# Sequence changes in a minibinder against a Pseudomonas SmpA/OmlA lipoprotein

The target was the lipoprotein SmpA/OmlA domain-containing protein from Pseudomonas.

Target sequence: MKRLSLVLMLAVLSGCSSTPPSPPADPSQFGGRTQEQLRQSFGTPQHVSQLDSLVVYEYRNLRAPGSPSNVYSFLLENERVIESTPGTLQLYREDGITKVKAERL

Starting binder sequence: PPSIRVVVIVRDRRARNRRRARRIARRYGRLIIRLIRVLIRQARERGGAERIRIEVEFEGLDYDEEEFRRRLEEAKEEALA

Co-folded model of the target and the binder:
């Protein structure tokens, strides 16, 4: 019992840091997912814009399969993804006008 | 009275053939239509939705402008219904 317990402790310490992550998720398949599910899958977005009940999560280190861009944006309504696209997407109000800017890099 | 003017600037410097440019334009078109529906719905809740001016500008994309305008008008009517 004691010898087995000592060996288990050494094995656990040796293996904890070498477990590879799951295969990269395809961001285009995240329609309907929540804000929290995005964070769990892709981490903290590099840019967040909000206009009323709309939120944009912009990831500047996220490449969708087959995309030449390493930027990906999610459009959320009520904390759920309703659309997404490669490239930037920004929502803002300027001089009382709602503006949308989208650019594929 | 509140007004909504949506100015969309879509730039894609990597679209090198018409088939890719059309696919990109369709994807952005769907996103913009959905965004506009949400903005119109929000304006209805605050009043003044009938005064909404929607301006859309695409740059560097090969798209069917007539089809996009038709879909935009349908989305506007549906959101105001």
């Amino acid at each position: 019992m004691k010898r087995l317990s000592l060996v288990l402790m050494l094995a656990v310490l040796s293996g904890c840091s070498s477990t590879p992550p799951s295969p990269p998720a395809d961001p285009s398949q995240f329609g309907g997912r929540t804000q929290e599910q995005l964070r769990q899958s892709f981490g903290t977005p590099q840019h967040v814009s909000q206009l009323d009940s709309l939120v944009v999560y912009e990831y500047r280190n996220l490449r969708a399969p087959g995309s030449p861009s390493n930027v990906y944006s999610f459009l959320l309504e009520n904390e759920r993804v309703i659309e997404s696209t490669p490239g930037t997407l920004q929502l803002y109000r300027e001089d009382g006008i709602t503006k949308v800017k989208a650019e594929r890099l | 009275p509140p007004s909504i003017r949506v100015v969309v600037i879509v730039r894609d410097r990597r679209a090198r053939n018409r088939r890719r440019a059309r696919r990109i334009a369709r994807r952005y078109g769907r996103l913009i239509i959905r965004l506009i529906r949400v903005l119109i719905r929000q304006a209805r809740e605050r009043g003044g939705a009938e005064r909404i001016r929607i301006e859309v500008e695409f740059e560097g994309l090969d798209y069917d402008e007539e089809e996009f305008r038709r879909r935009l008008e349908e989305a506007k009517e549906e959101a105001l219904a």

All structures and effects on binding described here were computed by a prediction model, not measured in a laboratory.

## Mutant 1: p.Ser3Asn, p.Arg11Tyr and p.Arg41His

Compared with the starting design, the mutant carrying p.Ser3Asn, p.Arg11Tyr and p.Arg41His was predicted to be worse and was discarded. In the binder's first strand, Arg11 had rested against target Glu103 and paired its backbone with target Arg104. In its first helix, Arg41 had formed a salt bridge with target Glu77, whereas binder Ser3 had no consistent partner. The mutant could not be placed reliably, so losing either arginine was only a possible cause.

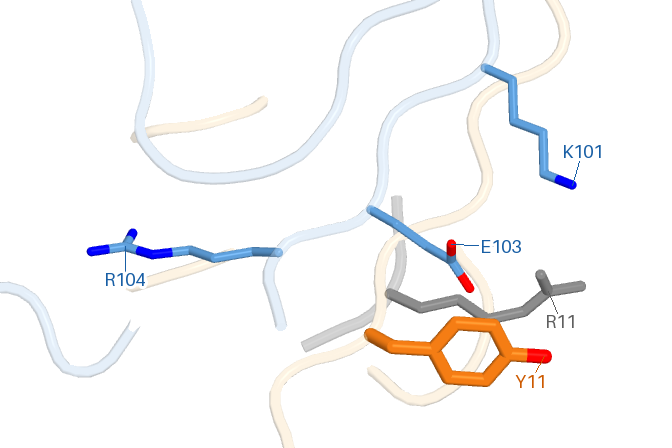
Close-up of p.Arg11Tyr, with the old side chain in gray, the new one in orange and target Lys101, Glu103 and Arg104 in blue. The close-ups each come from a single predicted structure, whose polar contacts are dashed; some don't hold up in repeat predictions, and the text doesn't count them.

## Mutant 2: p.Ile9Glu and p.Arg14Gly

In the prediction, p.Ile9Glu with p.Arg14Gly likely favored complex formation, and this mutant became the running best. Both before and after, binder strand position 9 only grazed target Ala102, and binder loop position 14 only grazed target Pro68. Elsewhere, binder Arg20 gained a hydrogen bond to the backbone of target Gly66, and binder Tyr28 settled against target Thr85. The benefit may therefore have been indirect.

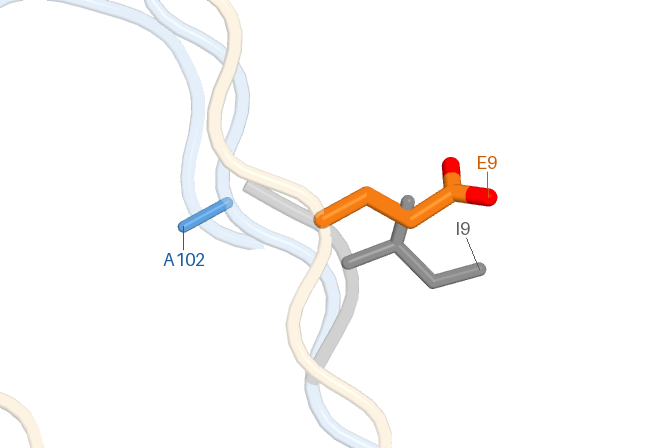
The p.Ile9Glu change beside target Ala102.

## Mutant 3: p.Leu35Tyr

Predicted affinity was compromised by p.Leu35Tyr, which was not kept. From the binder's first helix, Leu35 had nestled against a hydrophobic patch formed by target Leu75, Leu91 and Val100. No dependable arrangement emerged with tyrosine, whose larger ring and polar hydroxyl plausibly suited this aliphatic surface poorly.

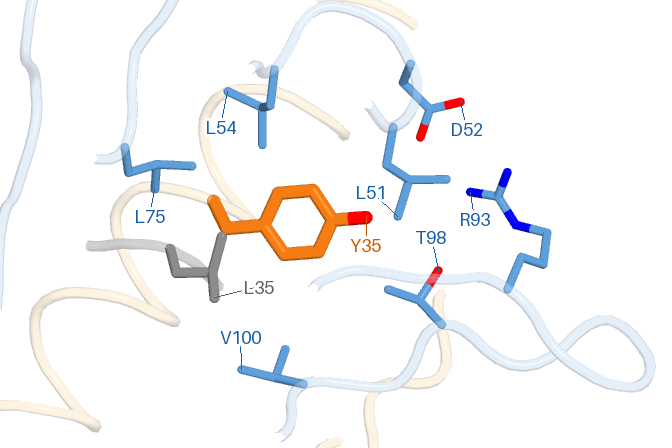
The p.Leu35Tyr change among target residues including Leu54, Leu75 and Val100.

## Mutant 4: p.Arg34Tyr and p.Leu39Val

The mutant with p.Arg34Tyr and p.Leu39Val was modelled as a far worse binder than the running best and was dropped. Binder Arg34 had lain against target Ile82 and Glu83, hydrogen bonding to the backbone of the first and forming a salt bridge with the second. Binder Leu39 had contacted target Thr98. Tyrosine lacks the positive charge and valine has less reach, so either could have contributed, but the mutant's placement was too uncertain to tell.

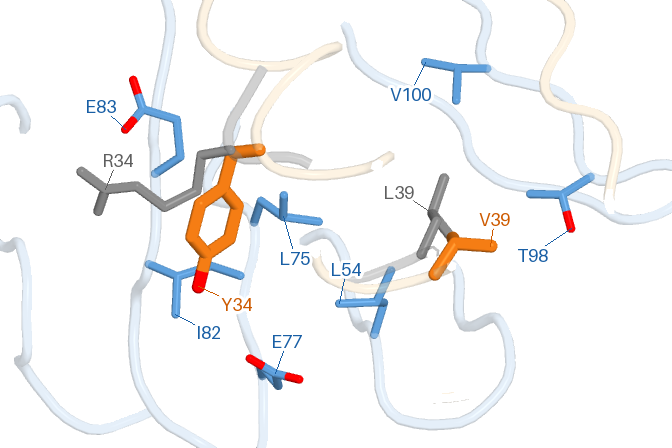
The p.Arg34Tyr and p.Leu39Val changes with target residues including Ile82, Glu83 and Thr98.

## Mutant 5: p.Arg5Glu, p.Val6Ile and p.Val38Ala

Relative to the running best, the combination of p.Arg5Glu, p.Val6Ile and p.Val38Ala was predicted to be better, and all three changes were carried forward. Binder Glu5 preserved the contact with target Ile97 and added a backbone hydrogen bond to target Thr98, which binder position 6 still only brushed. Binder Ala38 kept valine's contact with target Leu54 but not with target Glu77. Longer pairing between the two strands may have supplied the gain, although no change was tested alone.

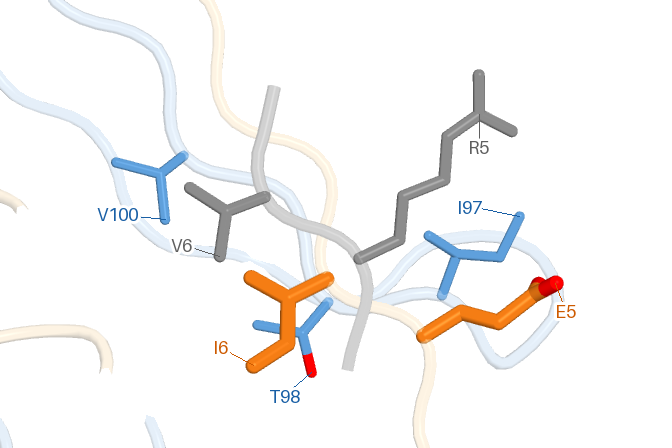
The p.Arg5Glu and p.Val6Ile changes beside target Ile97, Thr98 and Val100.

## Mutant 6: p.Asp12Trp and p.Gln42His

As modelled, p.Asp12Trp with p.Gln42His likely disfavored complex formation, and neither was retained. Binder Trp12 still leaned on target Arg104 but could not reproduce aspartate's salt bridge. Binder His42 kept a hydrogen bond to target Ser53, while its packing moved from target Ser53 and Leu54 to target Asp52. Binder Val10 also lost contact with target Ala102. The missing charge pair was one plausible cause.

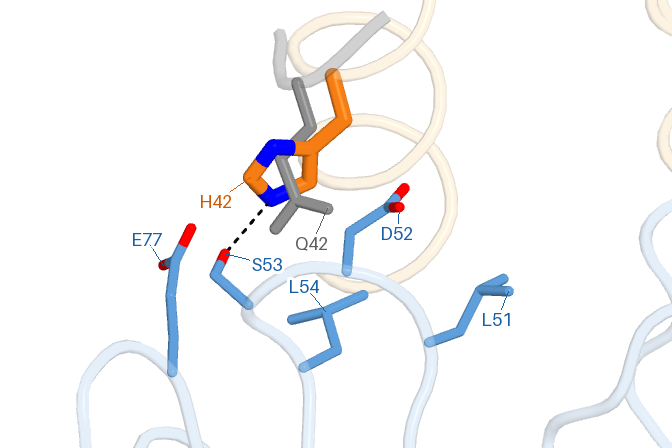
The p.Gln42His change with target residues including Asp52, Ser53 and Leu54.

## Mutant 7: p.Glu5Lys, p.Asp12Ser and p.Gln42His

Computed affinity fell with p.Glu5Lys, p.Asp12Ser and p.Gln42His, so the running best stood. Binder Lys5 preserved glutamate's contacts, but binder Ser12 hardly reached target Arg104. Binder His42 held only the hydrogen bond to target Ser53, and binder Leu35 lost target Leu91. This mutant and the previous one both lacked the aspartate's salt bridge and carried the histidine, so those effects could not be separated.

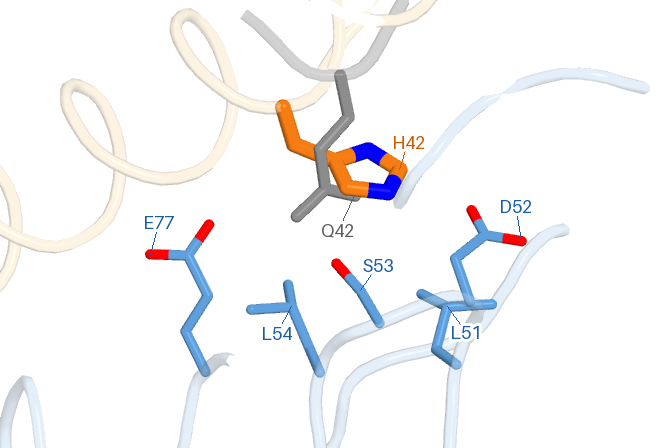
The p.Gln42His change near target Leu51, Asp52, Ser53, Leu54 and Glu77.

## Mutant 8: p.Val10Met and p.Leu35Gln

The mutant with p.Val10Met and p.Leu35Gln was predicted to bind far worse than the running best and was set aside. Binder Val10 had sat against target Ala102, and binder Leu35 against the hydrophobic patch. No trustworthy complex was obtained. A polar amide facing nonpolar side chains was probably costly, though the longer methionine may also have interfered.

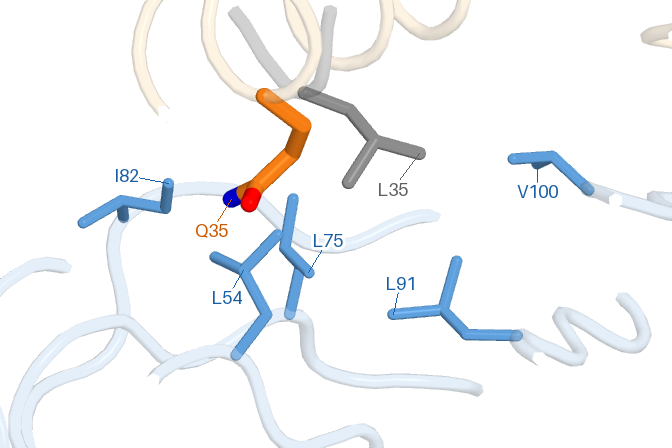
The p.Leu35Gln change, superimposed on the earlier design's pose, with target residues including Leu75, Leu91 and Val100.

## Mutant 9: p.Glu5Lys, p.Arg13Lys and p.Arg30Leu

Set against the running best, the mutant with p.Glu5Lys, p.Arg13Lys and p.Arg30Leu was computed to be far worse and was discarded. Binder Arg13 had formed a salt bridge with target Glu103 and a backbone hydrogen bond with target Arg104, while binder Arg30 had only skimmed target Glu83. Lysine keeps arginine's charge but not its broad hydrogen-bonding group. Without a reliable structure, however, the size of the loss remained unexplained.

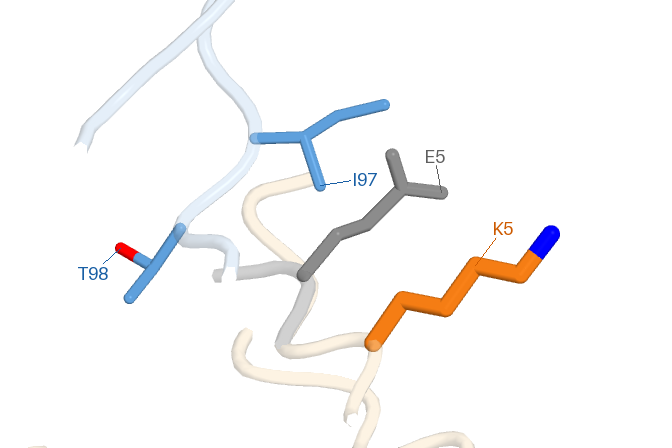
The p.Glu5Lys change, superimposed on the earlier design's pose, beside target Ile97 and Thr98.

## Mutant 10: p.Arg20Glu

The p.Arg20Glu change was predicted to favor complex formation strongly and joined the running best. Binder Arg20 had by then no persistent target contact, and Glu20 made only a glancing one with target Arg104. Binder Gly14 gained a backbone hydrogen bond to that arginine as binder Arg13 lost one. In the starting design, binder Arg20 had lain close to target Arg104, so replacing repulsion with attraction was a reasonable explanation, even without a salt bridge.

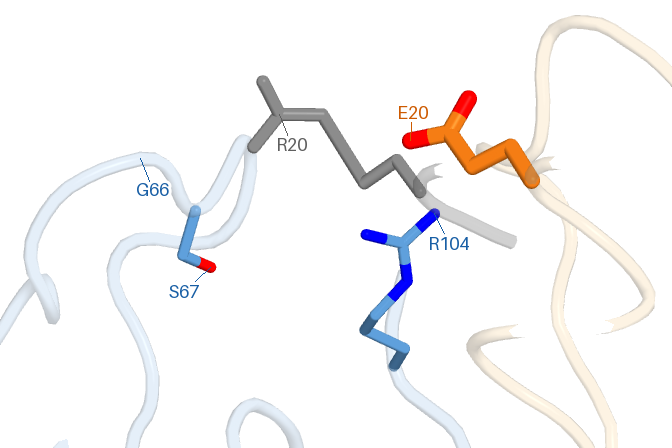
The p.Arg20Glu change with target Gly66, Ser67 and Arg104.

## Mutant 11: p.Ile4Leu and p.Ile24Ser

Predicted affinity improved with p.Ile4Leu and p.Ile24Ser, and both were kept. Binder Leu4 came just within reach of target Thr98, while binder Ser24 gave up isoleucine's packing against target Arg104. Binder Arg13 regained its backbone bond to target Arg104 and met target Leu105, and binder Arg27 gained a hydrogen bond to target Thr85, although some other contacts disappeared. The smaller serine may have let its neighbors settle more favorably, but its role was not isolated.

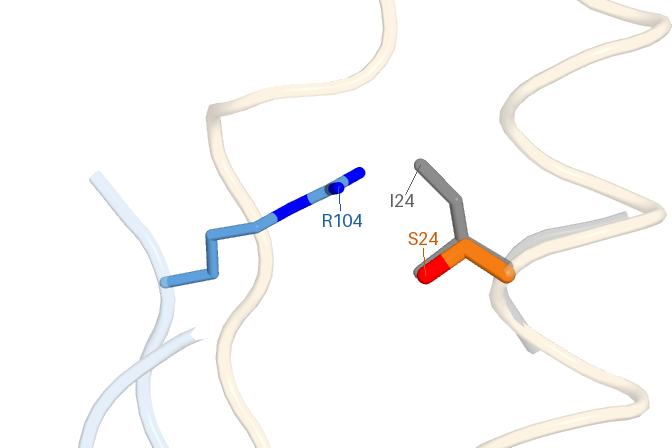
The p.Ile24Ser change beside target Arg104.

## Mutant 12: p.Ser24Glu and p.Leu31Asn

The mutant with p.Ser24Glu and p.Leu31Asn was a worse predicted binder than the running best and was not pursued. Binder Leu31 had fitted against target Leu75, Glu83, Thr85 and Leu89, whereas asparagine merely brushed target Ser84, Thr85 and Pro86. The binder shifted, and its Glu24 met target Pro68 and made a backbone hydrogen bond with target Arg104. These gains apparently did not offset the lost hydrophobic packing.

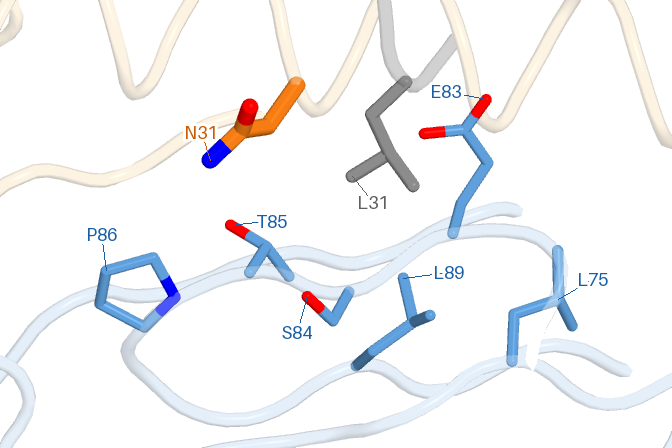
The p.Leu31Asn change among target residues including Leu75, Thr85 and Leu89.

## Mutant 13: p.Arg30Tyr and p.Leu35Ala

Compared with the running best, p.Arg30Tyr with p.Leu35Ala gave a worse prediction, and both were dropped. Binder Arg30 had by now formed a salt bridge with target Glu83, which tyrosine replaced with simple packing. Binder Ala35 scarcely reached target Leu54 and Leu75 and no longer met target Leu91 or Val100. Both the lost charge pair and the underfilled patch could have mattered.

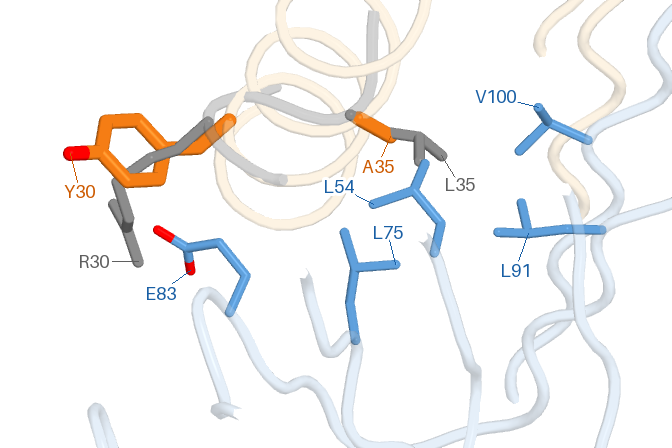
The p.Leu35Ala and p.Arg30Tyr changes with target Leu54, Leu75, Glu83, Leu91 and Val100.

## Mutant 14: p.Ile6Gln, p.Arg11Glu and p.Tyr28Met

Together, p.Ile6Gln, p.Arg11Glu and p.Tyr28Met were predicted to disfavor complex formation strongly and were rejected. Binder Arg11 had made backbone bonds with target Ala102 and Arg104 and a salt bridge with target Glu103. Neither Glu11 nor Gln6 of the binder held a lasting contact. Binder Met28 still lay against target Thr85 and Ala102 but lacked tyrosine's hydrogen bond to the backbone of target Pro86. The binder moved, and its Glu5 lost target Ile97 and Thr98. Repulsion from target Glu103 may have helped loosen the strand pairing.

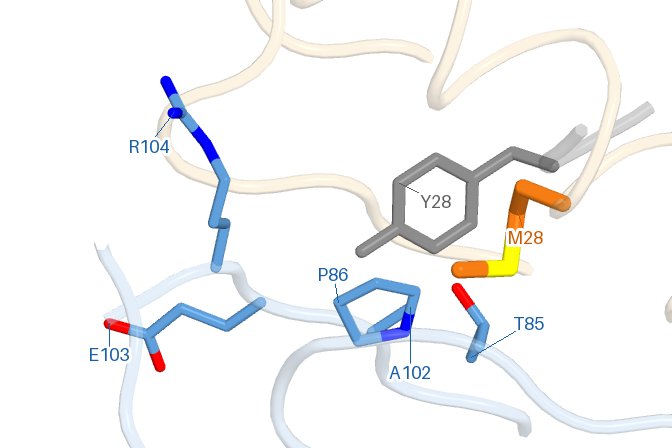
The p.Tyr28Met change with target residues including Thr85, Pro86 and Ala102.

## Mutant 15: p.Glu5Asn and p.Leu31Lys

Expected affinity was compromised by p.Glu5Asn with p.Leu31Lys, and the running best was unchanged. Binder Asn5 retained glutamate's contacts. Binder Lys31 gained a salt bridge with target Glu83 and a hydrogen bond to the backbone of target Ser84, but left target Leu75 and Leu89 as the binder shifted. As with asparagine at position 31, new polar contacts seemed a poor exchange for nonpolar packing.

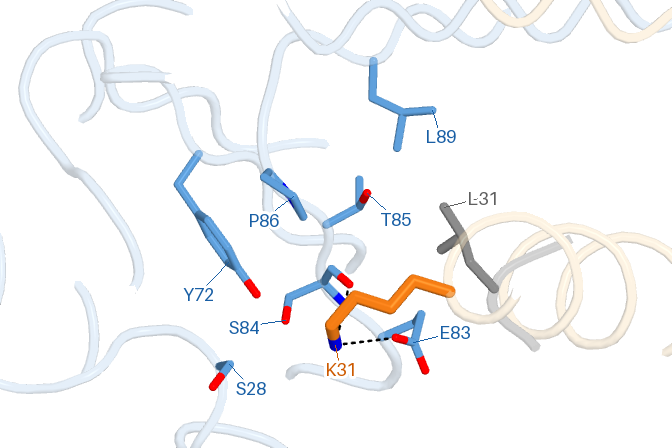
The p.Leu31Lys change among target residues including Glu83, Ser84, Thr85 and Leu89.

## Mutant 16: p.Arg27Tyr and p.Leu35Val

The mutant with p.Arg27Tyr and p.Leu35Val was modelled as a worse binder than the running best and was not kept. Binder Tyr27 rested on target Thr85 and Pro86 without arginine's hydrogen bond to the former. Binder Val35 reached only Val100 of the target's hydrophobic patch, and binder Leu31 lost target Leu75. Valine, although nonpolar, was probably too short, but the tyrosine may have shared responsibility.

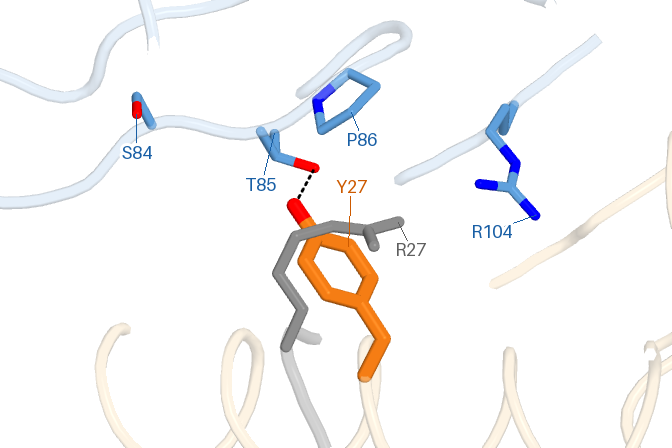
The p.Arg27Tyr change with target Ser84, Thr85, Pro86 and Arg104.

## The final design and the target's preferences

The overall best was mutant 11, which was predicted to bind far better than the starting design and had a confidently modelled interface. It carried p.Ile4Leu, p.Arg5Glu, p.Val6Ile, p.Ile9Glu, p.Arg14Gly, p.Arg20Glu, p.Ile24Ser and p.Val38Ala.

Final binder sequence: PPSLEIVVEVRDRGARNRREARRSARRYGRLIIRLIRALIRQARERGGAERIRIEVEFEGLDYDEEEFRRRLEEAKEEALA

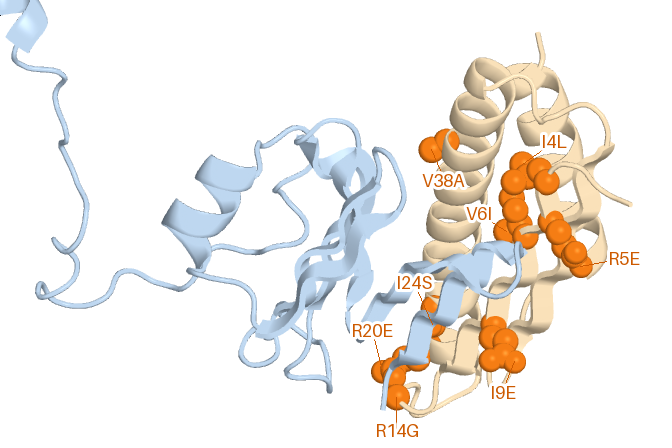
The whole final complex, with the target in pale blue, the binder in pale orange and side chains that differ from the start as orange spheres.

The predictions favored a binder whose residues 5 to 13 paired through the backbone with the target strand from Thr98 to Arg104, while a helix covered the neighboring hydrophobic surface. On that helix, leucine was preferred at binder positions 31 and 35. Every mutant with a polar residue at 31, or a bulkier, shorter or polar one at 35, fared worse, although only p.Leu35Tyr was tested alone. Binder Tyr28 supplied both packing and a hydrogen bond, Leu39 and Gln42 of the binder met target Leu54 and Ser53 respectively, and small side chains sufficed at binder positions 24 and 38.

Around this core, the predictions favored complementary charges. Binder Asp12 and Glu20 faced target Arg104, with p.Arg20Glu giving the clearest individual gain. Binder Arg11 paired with target Glu103, binder Arg30 and Arg34 with target Glu83, binder Arg41 with target Glu77, and binder Arg46 with target Asp52. Largely on the evidence of combined changes, the predictions argued against removing such salt bridges, disturbing the strand pairing or trading hydrophobic packing for extra polar contacts.